Substitutions in a nanobody against a bacterial N-acetyltransferase

A lysine stands on a strand of the target, an N-acetyltransferase from a Clostridiales bacterium, offering a positive charge just past the end of a helix. The starting nanobody lies across this lysine, the helix end and the neighboring loops. All structures here are models, and every effect on binding is a prediction drawn from them, not a measurement.

Target sequence: MPGRVSSLRGLYIGYTIDTSNKKKEGNRLEILFDKNRFYAGDNKARPLAQITFTKPNDGLIVVDHTFTDPSLRGQGIARKLVEKVADHARQEGLKVGATCSYALKVLQEEQFNDIFQA

Starting nanobody: QVKLEESGGGSVQAGGSLRLSCAASGHISSDARMGWFRQVPGKEREGVARISRSSGSTWYADSVRDRFTISQDNAKNTVYLQMNSLKLEDTAIYYCTLVQTIDTRLNKVERVWGQGTQVTVSS

Computed backbone of the complex, before any changes:
């Protein structure tokens, strides 16, 4: 039965950016699951980053959009979102397709062969 | 249509071992992934282990890593779950599942579930 993701163990990956000297980043950007997406940021309605997907059948989800606020560029957030989708698929026994060009590119990497639907 | 038949469940004392089997019948594609979920009554199912038919690559939930081993016999279309060092919290109904592509042009993927087999671990 899909739909449940543990926010305490499976969703929270410590994503600490070191801001020592001029900028210290001790705060973690938590990626959370919400229905048909993973998102980051305090505001659910206007997240700083998100990846959305649809579920056309019981064994498949299809990533249709990724977004990262320009303030988060260069921090690998979009890749972490794809990794969260892959982990979700592994936990739920799904394959993952993509119509979003970024997600499609990342999912073709060998580490995702266990879940990627070409 | 693919059908799955589980076997090997039962009762065992904590620290003991059980081996589950799941035989698939019907057309099984090379991209199939088979594996196990478990469900404690009143809670949601959780994934346990999976194996890719073509590559033999495995995945395990953190809660069972290093205690459970999934393996396959592709000639028999059968997967096995060796469950060692069993704990009380491993008590659940274990469901075999299979996911495979049936039409790549239409992005059609099918998922099949077995009927489940009870595993009970007692102290």
């Amino acid at each position: 039965m899909p739909g449940r993701v543990s926010s305490l163990r499976g969703l929270y990956i410590g994503y600490t950016i070191d801001t020592s000297n001029k900028k210290k980043e001790g705060n973690r950007l938590e990626i959370l699951f919400d229905k048909n997406r993973f998102y980051a940021g305090d505001n659910k309605a206007r997240p700083l980053a998100q990846i959305t997907f649809t579920k056309p059948n019981d064994g498949l989800i299809v990533v249709d959009h990724t977004f990262t606020d320009p303030s988060l560029r260069g921090q690998g957030i979009a890749r972490k979102l794809v990794e969260k989708v892959a982990d979700h698929a592994r936990q739920e026994g799904l394959k993952v397709g993509a119509t979003c060009s970024y997600a499609l590119k990342v999912l073709q990497e060998e580490q995702f062969n266990d879940i990627f639907q070409a | 249509q693919v059908k799955l038949e589980e076997s090997g469940g039962g009762s065992v004392q904590a620290g003991g071992s059980l081996r589950l089997s799941c035989a698939a019948s019907g057309h099984i594609s090379s991209d199939a992934r088979m594996g196990w979920f478990r469900q404690v009554p009143g809670k949601e199912r959780e994934g346990v282990a999976r194996i890719s038919r073509s590559s033999g690559s495995t995945w395990y939930a953190d809660s069972v890593r290093d205690r459970f081993t999934i393996s396959q016999d592709n000639a028999k279309n059968t997967v096995y779950l060796q469950m060692n060092s069993l704990k009380l919290e491993d008590t659940a109904i274990y469901y075999c599942t299979l996911v495979q592509t049936i039409d790549t042009r239409l992005n059609k993927v099918e998922r099949v579930w077995g009927q489940g087999t009870q595993v009970t671990v007692s102290s």

Residues are numbered sequentially along each chain, not by an antibody scheme. Substitutions are always in the binder, and each variant is built on and compared with the incumbent, the best design so far.

Variant 1. S52N+W59Q changes CDR2, where Ser52 grazes target Asp114 and Trp59 rests on target Arg90 and Gln91. Following these substitutions, the complex shows greatly impaired predicted binding. No reliable pose emerges. Glutamine probably cannot replace the broad indole face against those long side chains, though Asn52 may share the blame.

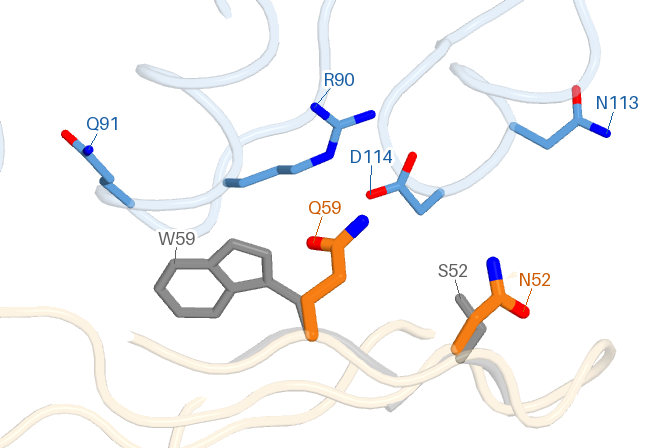
W59Q and S52N on the earlier pose near target Arg90, Gln91 and Asp114, with old side chains gray, new ones orange and target residues blue. Dashes in these pictures mark polar contacts in a single prediction; only those that persist from model to model count as bonds in the text.

Variant 2. R50K+T101K alters Arg50 in CDR2, which hydrogen-bonds to the backbone of target Arg90 and Gln91, and Thr101 in CDR3, which hydrogen-bonds to target Gln117. Probably, the pair leaves the binder holding the target far less tightly. The model finds no convincing placement. Lysine keeps arginine's charge but lacks the forked guanidinium that can bridge neighboring carbonyls, while Lys101 may be too long for its partner.

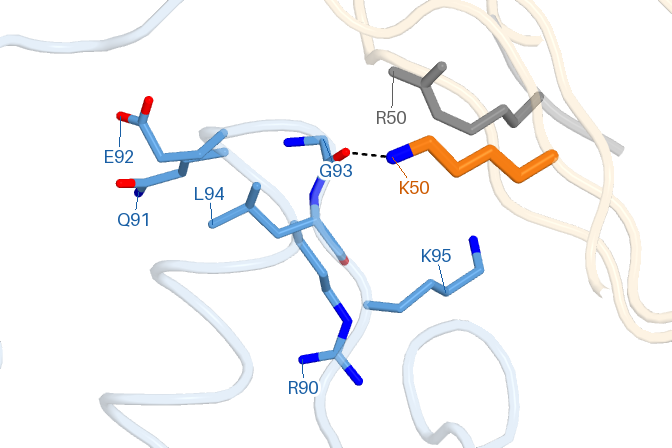
R50K beside target Arg90, Gln91 and Gly93.

Variant 3. S57H+R111K replaces Ser57 in CDR2, which has no lasting contact, and Arg111 in CDR3, which lies against target Asp58, Gly59 and Gly93 and hydrogen-bonds to the backbone of target Glu92. There is reason to expect that this makes binding stronger, and it becomes the incumbent. His57 brushes target Asp114. Lys111 keeps the Glu92 bond but leaves Gly93, and binder Arg33 loses its bond to the Asp114 backbone. These contacts do not readily explain the gain.

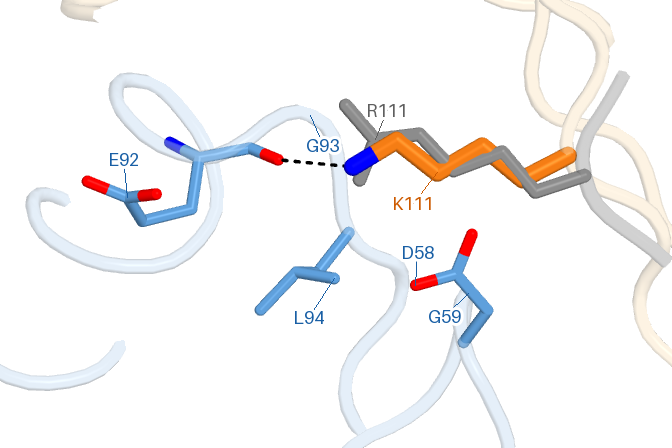
R111K beside target Asp58, Gly59 and Glu92.

Variant 4. R33F+W59E changes Arg33 in CDR1, now resting on target Arg90, Asp114 and Ile115, and Trp59, on target Arg90 and Gln91. With both in place, the modeled complex shows severely impaired binding and no settled arrangement. Glutamate might pair with Arg90, but offers little surface to lean on. A rigid ring may also fit poorly where the flexible arginine lay.

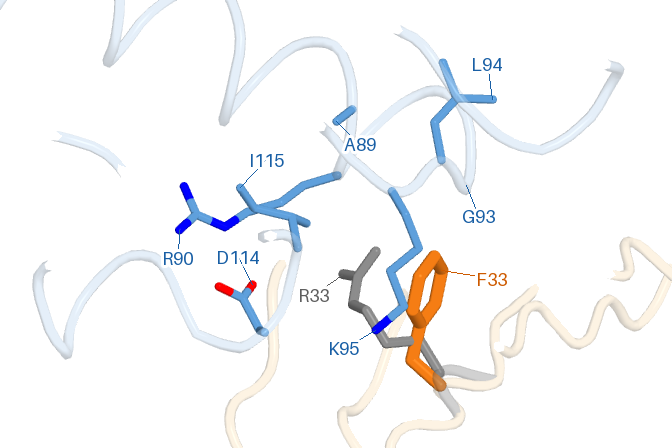
R33F on the earlier pose, near target Arg90, Asp114 and Ile115.

Variant 5. T104P+V109A alters CDR3, where Thr104 just reaches target Gln117 and Val109 sits against target Gly59, Leu60 and Lys95. The pair probably leaves the binder gripping the target more tightly, and both are carried forward. Pro104 packs against Gln117, Ala109 touches only Gly59, and binder Arg33 gains backbone bonds to target Ala89 and Asp114. Proline may stiffen the loop while alanine lets it settle closer, but their contributions cannot be separated.

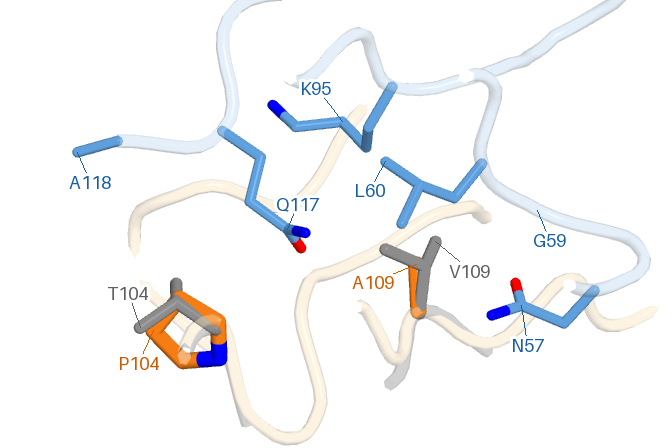
V109A and T104P near target Gly59, Leu60 and Gln117, with the old binder laid onto the new pose.

Variant 6. R33Y+S52D replaces Arg33, which hydrogen-bonds to the backbone of target Ala89, Leu94 and Asp114 despite the like charge of target Lys95 nearby, and Ser52, now against Asp114. There is reason to expect much weaker binding. No dependable pose is found. Tyrosine may crowd the space, and Asp52 would set one carboxylate beside another.

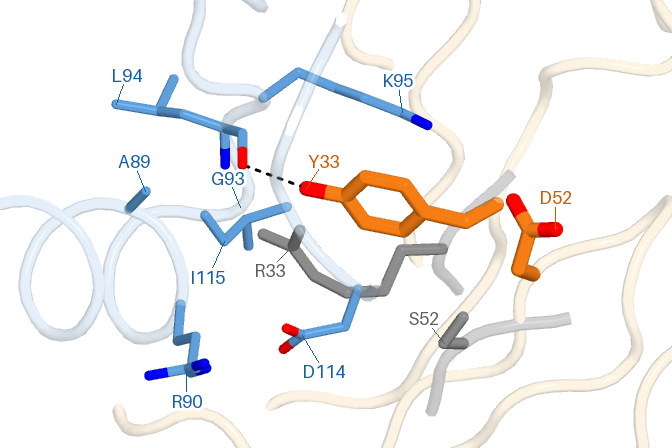
R33Y and S52D near target Ala89, Leu94 and Asp114.

Variant 7. D31Y+N107R changes Asp31 in CDR1, which meets target Lys95 through a salt bridge and a backbone hydrogen bond, and Asn107 in CDR3, which touches target Leu60 and bonds through its backbone to target Asn57. Following this change, predicted binding is greatly impaired, and the binder's position becomes uncertain. Losing the lysine's charge partner is a plausible cause, though this variant alone cannot clear Arg107.

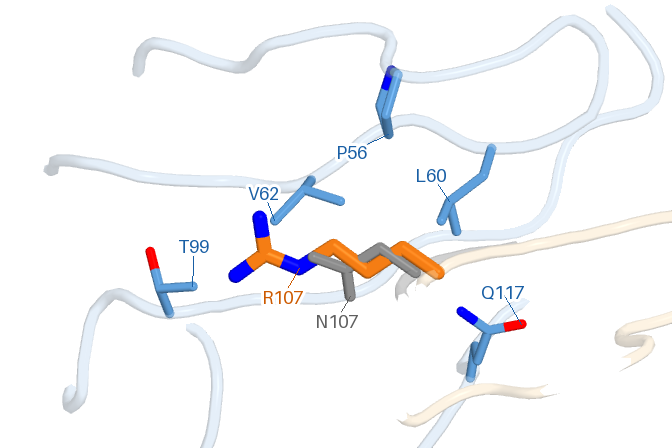
N107R on the earlier pose, near target Pro56, Leu60 and Val62.

Variant 8. W59L+A109T alters Trp59, on target Arg90 and Gln91, and Ala109, against target Gly59. Probably, this leaves the binder attached far less tightly. The model settles on no clear complex. Leucine is hydrophobic but lacks tryptophan's flat expanse, and branched threonine may push CDR3 away from the glycine.

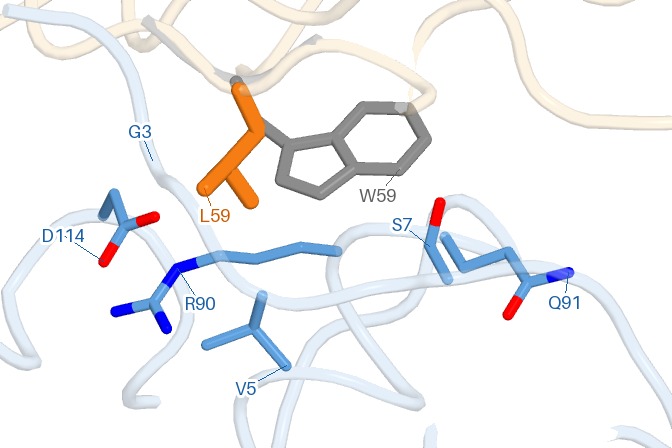
W59L on the earlier pose, near target Arg90 and Gln91.

Variant 9. R50E+V99T replaces Arg50, bonded to the backbone of target Arg90 and Gln91, and Val99 in CDR3, nestled among target Gly59, Gly93, Leu94 and Lys95. The expectation is that binding becomes much weaker. No trustworthy pose remains. Glutamate cannot donate hydrogen bonds to carbonyls, and threonine, though shaped like valine, would bury a hydroxyl.

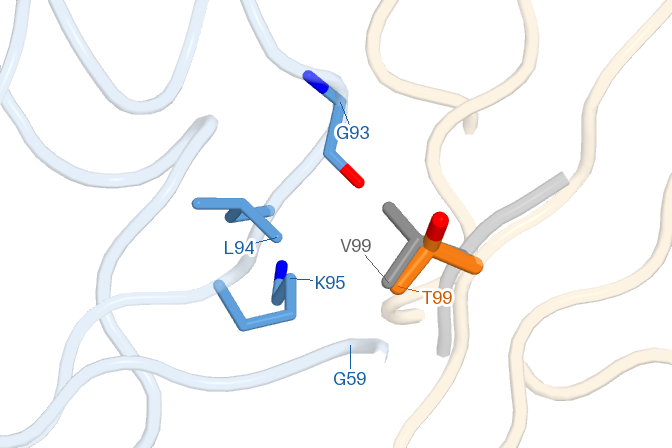
V99T on the earlier pose, among target Gly59, Gly93, Leu94 and Lys95.

Variant 10. R53S+A109V changes Arg53 in CDR2, which has no persistent contact, and returns Ala109, against target Gly59, to valine. After these substitutions, the complex shows sharply impaired predicted binding. Ser53 stays clear of the target, and Val109 touches target Asp58 and Gly59. Elsewhere, binder Pro104 leaves target Gln117, binder Val99 leaves target Leu94, and binder Arg33 loses its bond to target Asp114. Valine's bulk may wedge the loop outward, although an indirect role for Arg53 remains possible.

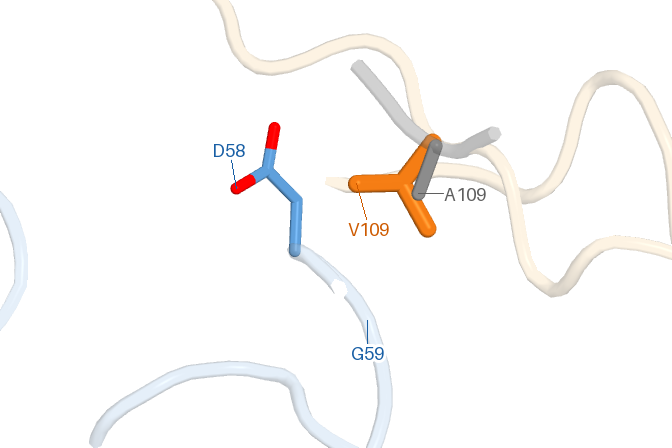
A109V beside target Asp58 and Gly59, with the old binder laid onto the new pose.

Variant 11. R50Y+A109R alters Arg50, at the backbone of target Arg90 and Gln91, and Ala109, on target Gly59. The binder probably holds the target much less tightly as a result, and it cannot be placed with confidence. Tyrosine is unlikely to reproduce arginine's bridging bonds, and a long side chain at 109 may have nowhere to go.

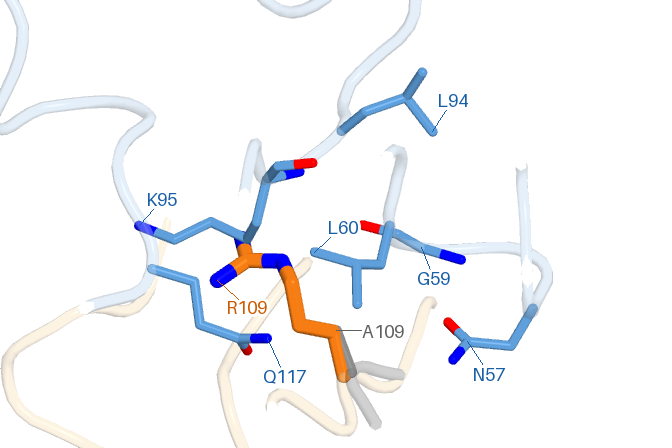
A109R on the earlier pose, near target Asn57, Gly59 and Leu60.

Variant 12. R33L+N107R replaces Arg33, bonded to the backbone of target Ala89, Leu94 and Asp114, and Asn107, which contacts target Asn57 and Leu60. There is reason to expect that the pair makes binding stronger, and it becomes the incumbent. Leu33 only skims target Leu94, Asp114 and Ile115. Arg107 keeps the backbone bond to Asn57 and adds a hydrogen bond to the backbone of target Ala98, while binder Ala109 also bonds to Asn57. Arginine's reach may help, as may removing a positive charge near target Lys95. Since Arg107 is tolerated here, D31Y looks the likelier problem in variant 7.

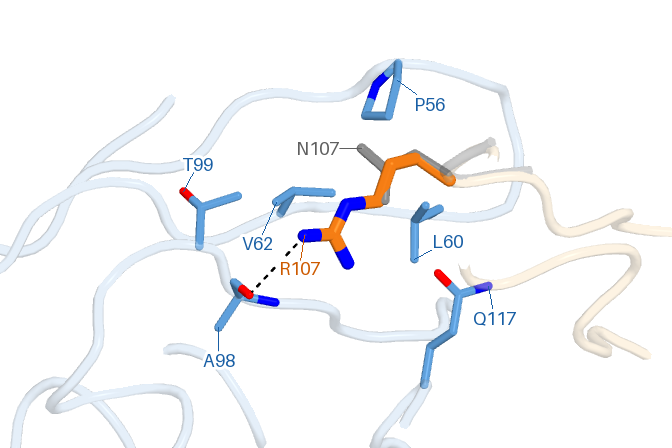
N107R near target Leu60, Val62 and Ala98.

Variant 13. L33F+T101I changes Leu33, lightly touching target Leu94, Asp114 and Ile115, and Thr101, hydrogen-bonded to target Gln117. Following these substitutions, computed binding is badly impaired, with no well-defined pose. Isoleucine lacks the hydroxyl for that bond, and an aromatic ring at 33 again accompanies a loss, suggesting limited room.

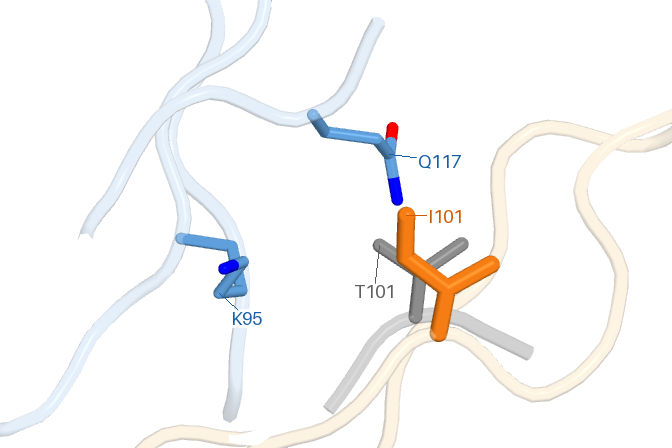
T101I on the earlier pose, near target Lys95 and Gln117.

Variant 14. R50Q+V99P alters Arg50, bonded to target Arg90 and Gln91, and Val99, against target Gly59 and the stretch from Gly93 to Lys95. Probably, this leaves the binder binding far less tightly. Its placement is unresolved. Glutamine can donate hydrogen bonds but is shorter and uncharged, and proline may distort the base of CDR3.

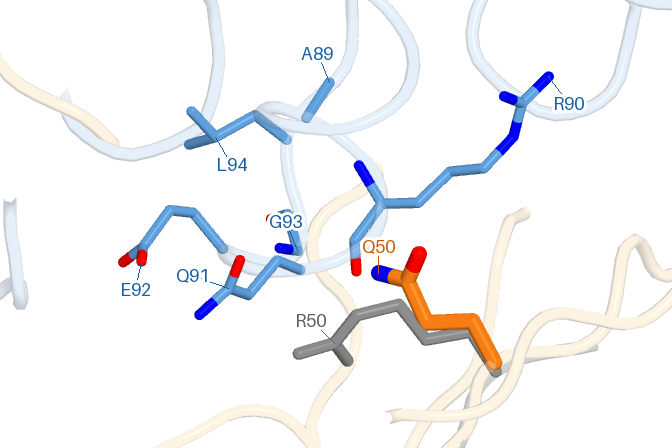
R50Q on the earlier pose, near target Arg90, Gln91 and Gly93.

Variant 15. D31Y+D103Y replaces Asp31, the salt-bridge partner of target Lys95, and Asp103 in CDR3, which grazes target Gln117. There is reason to expect that this makes binding much weaker. Again no credible pose appears. Asp103 contributes little direct contact, so suspicion falls on the lost salt bridge, though D31Y is never tested alone.

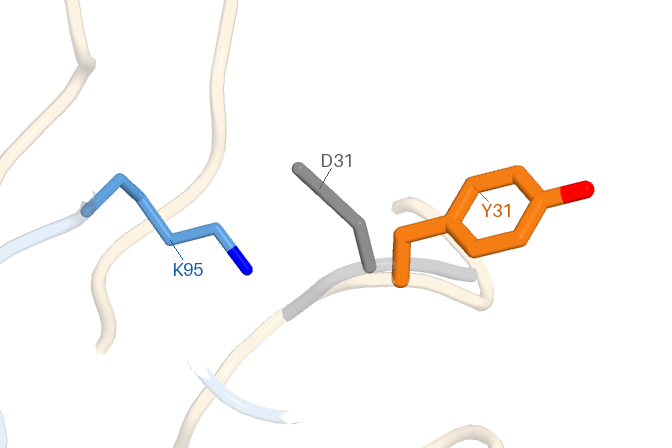
D31Y on the earlier pose, beside target Lys95.

The best design overall is variant 12, carrying R33L+S57H+T104P+N107R+V109A+R111K. It is predicted to bind far better than the starting nanobody, with a confidently modeled interface.

Final nanobody: QVKLEESGGGSVQAGGSLRLSCAASGHISSDALMGWFRQVPGKEREGVARISRSSGHTWYADSVRDRFTISQDNAKNTVYLQMNSLKLEDTAIYYCTLVQTIDPRLRKAEKVWGQGTQVTVSS

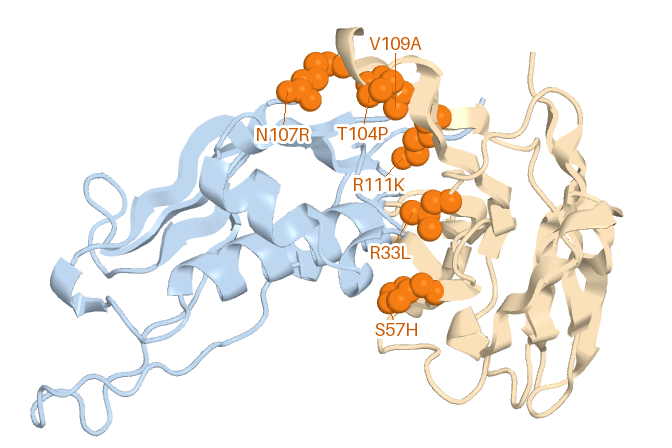
The final complex, with the target pale blue, the binder pale orange and side chains that differ from the start as orange spheres.

Because substitutions come in pairs, what this target wants at any one position is an inference. The predictions favor keeping binder Asp31 opposite target Lys95, with binder Arg50 donating hydrogen bonds at the helix end and the broad ring of binder Trp59 covering target Arg90 and Gln91. In CDR3 they favor compact, nonpolar Val99 near target Gly93 and Leu94, Thr101 and Pro104 at target Gln117, small Ala109 against target Gly59, long Arg107 reaching target Ala98, and Lys111 bonded to target Glu92. Binder Leu33, Ser52 and His57 are accommodated beside target Asp114. They disfavor aromatic rings at binder positions 31 and 33, larger side chains at 52 and 109, and the tested replacements for Arg50, Trp59, Val99 and Thr101, even those that keep the charge or shape.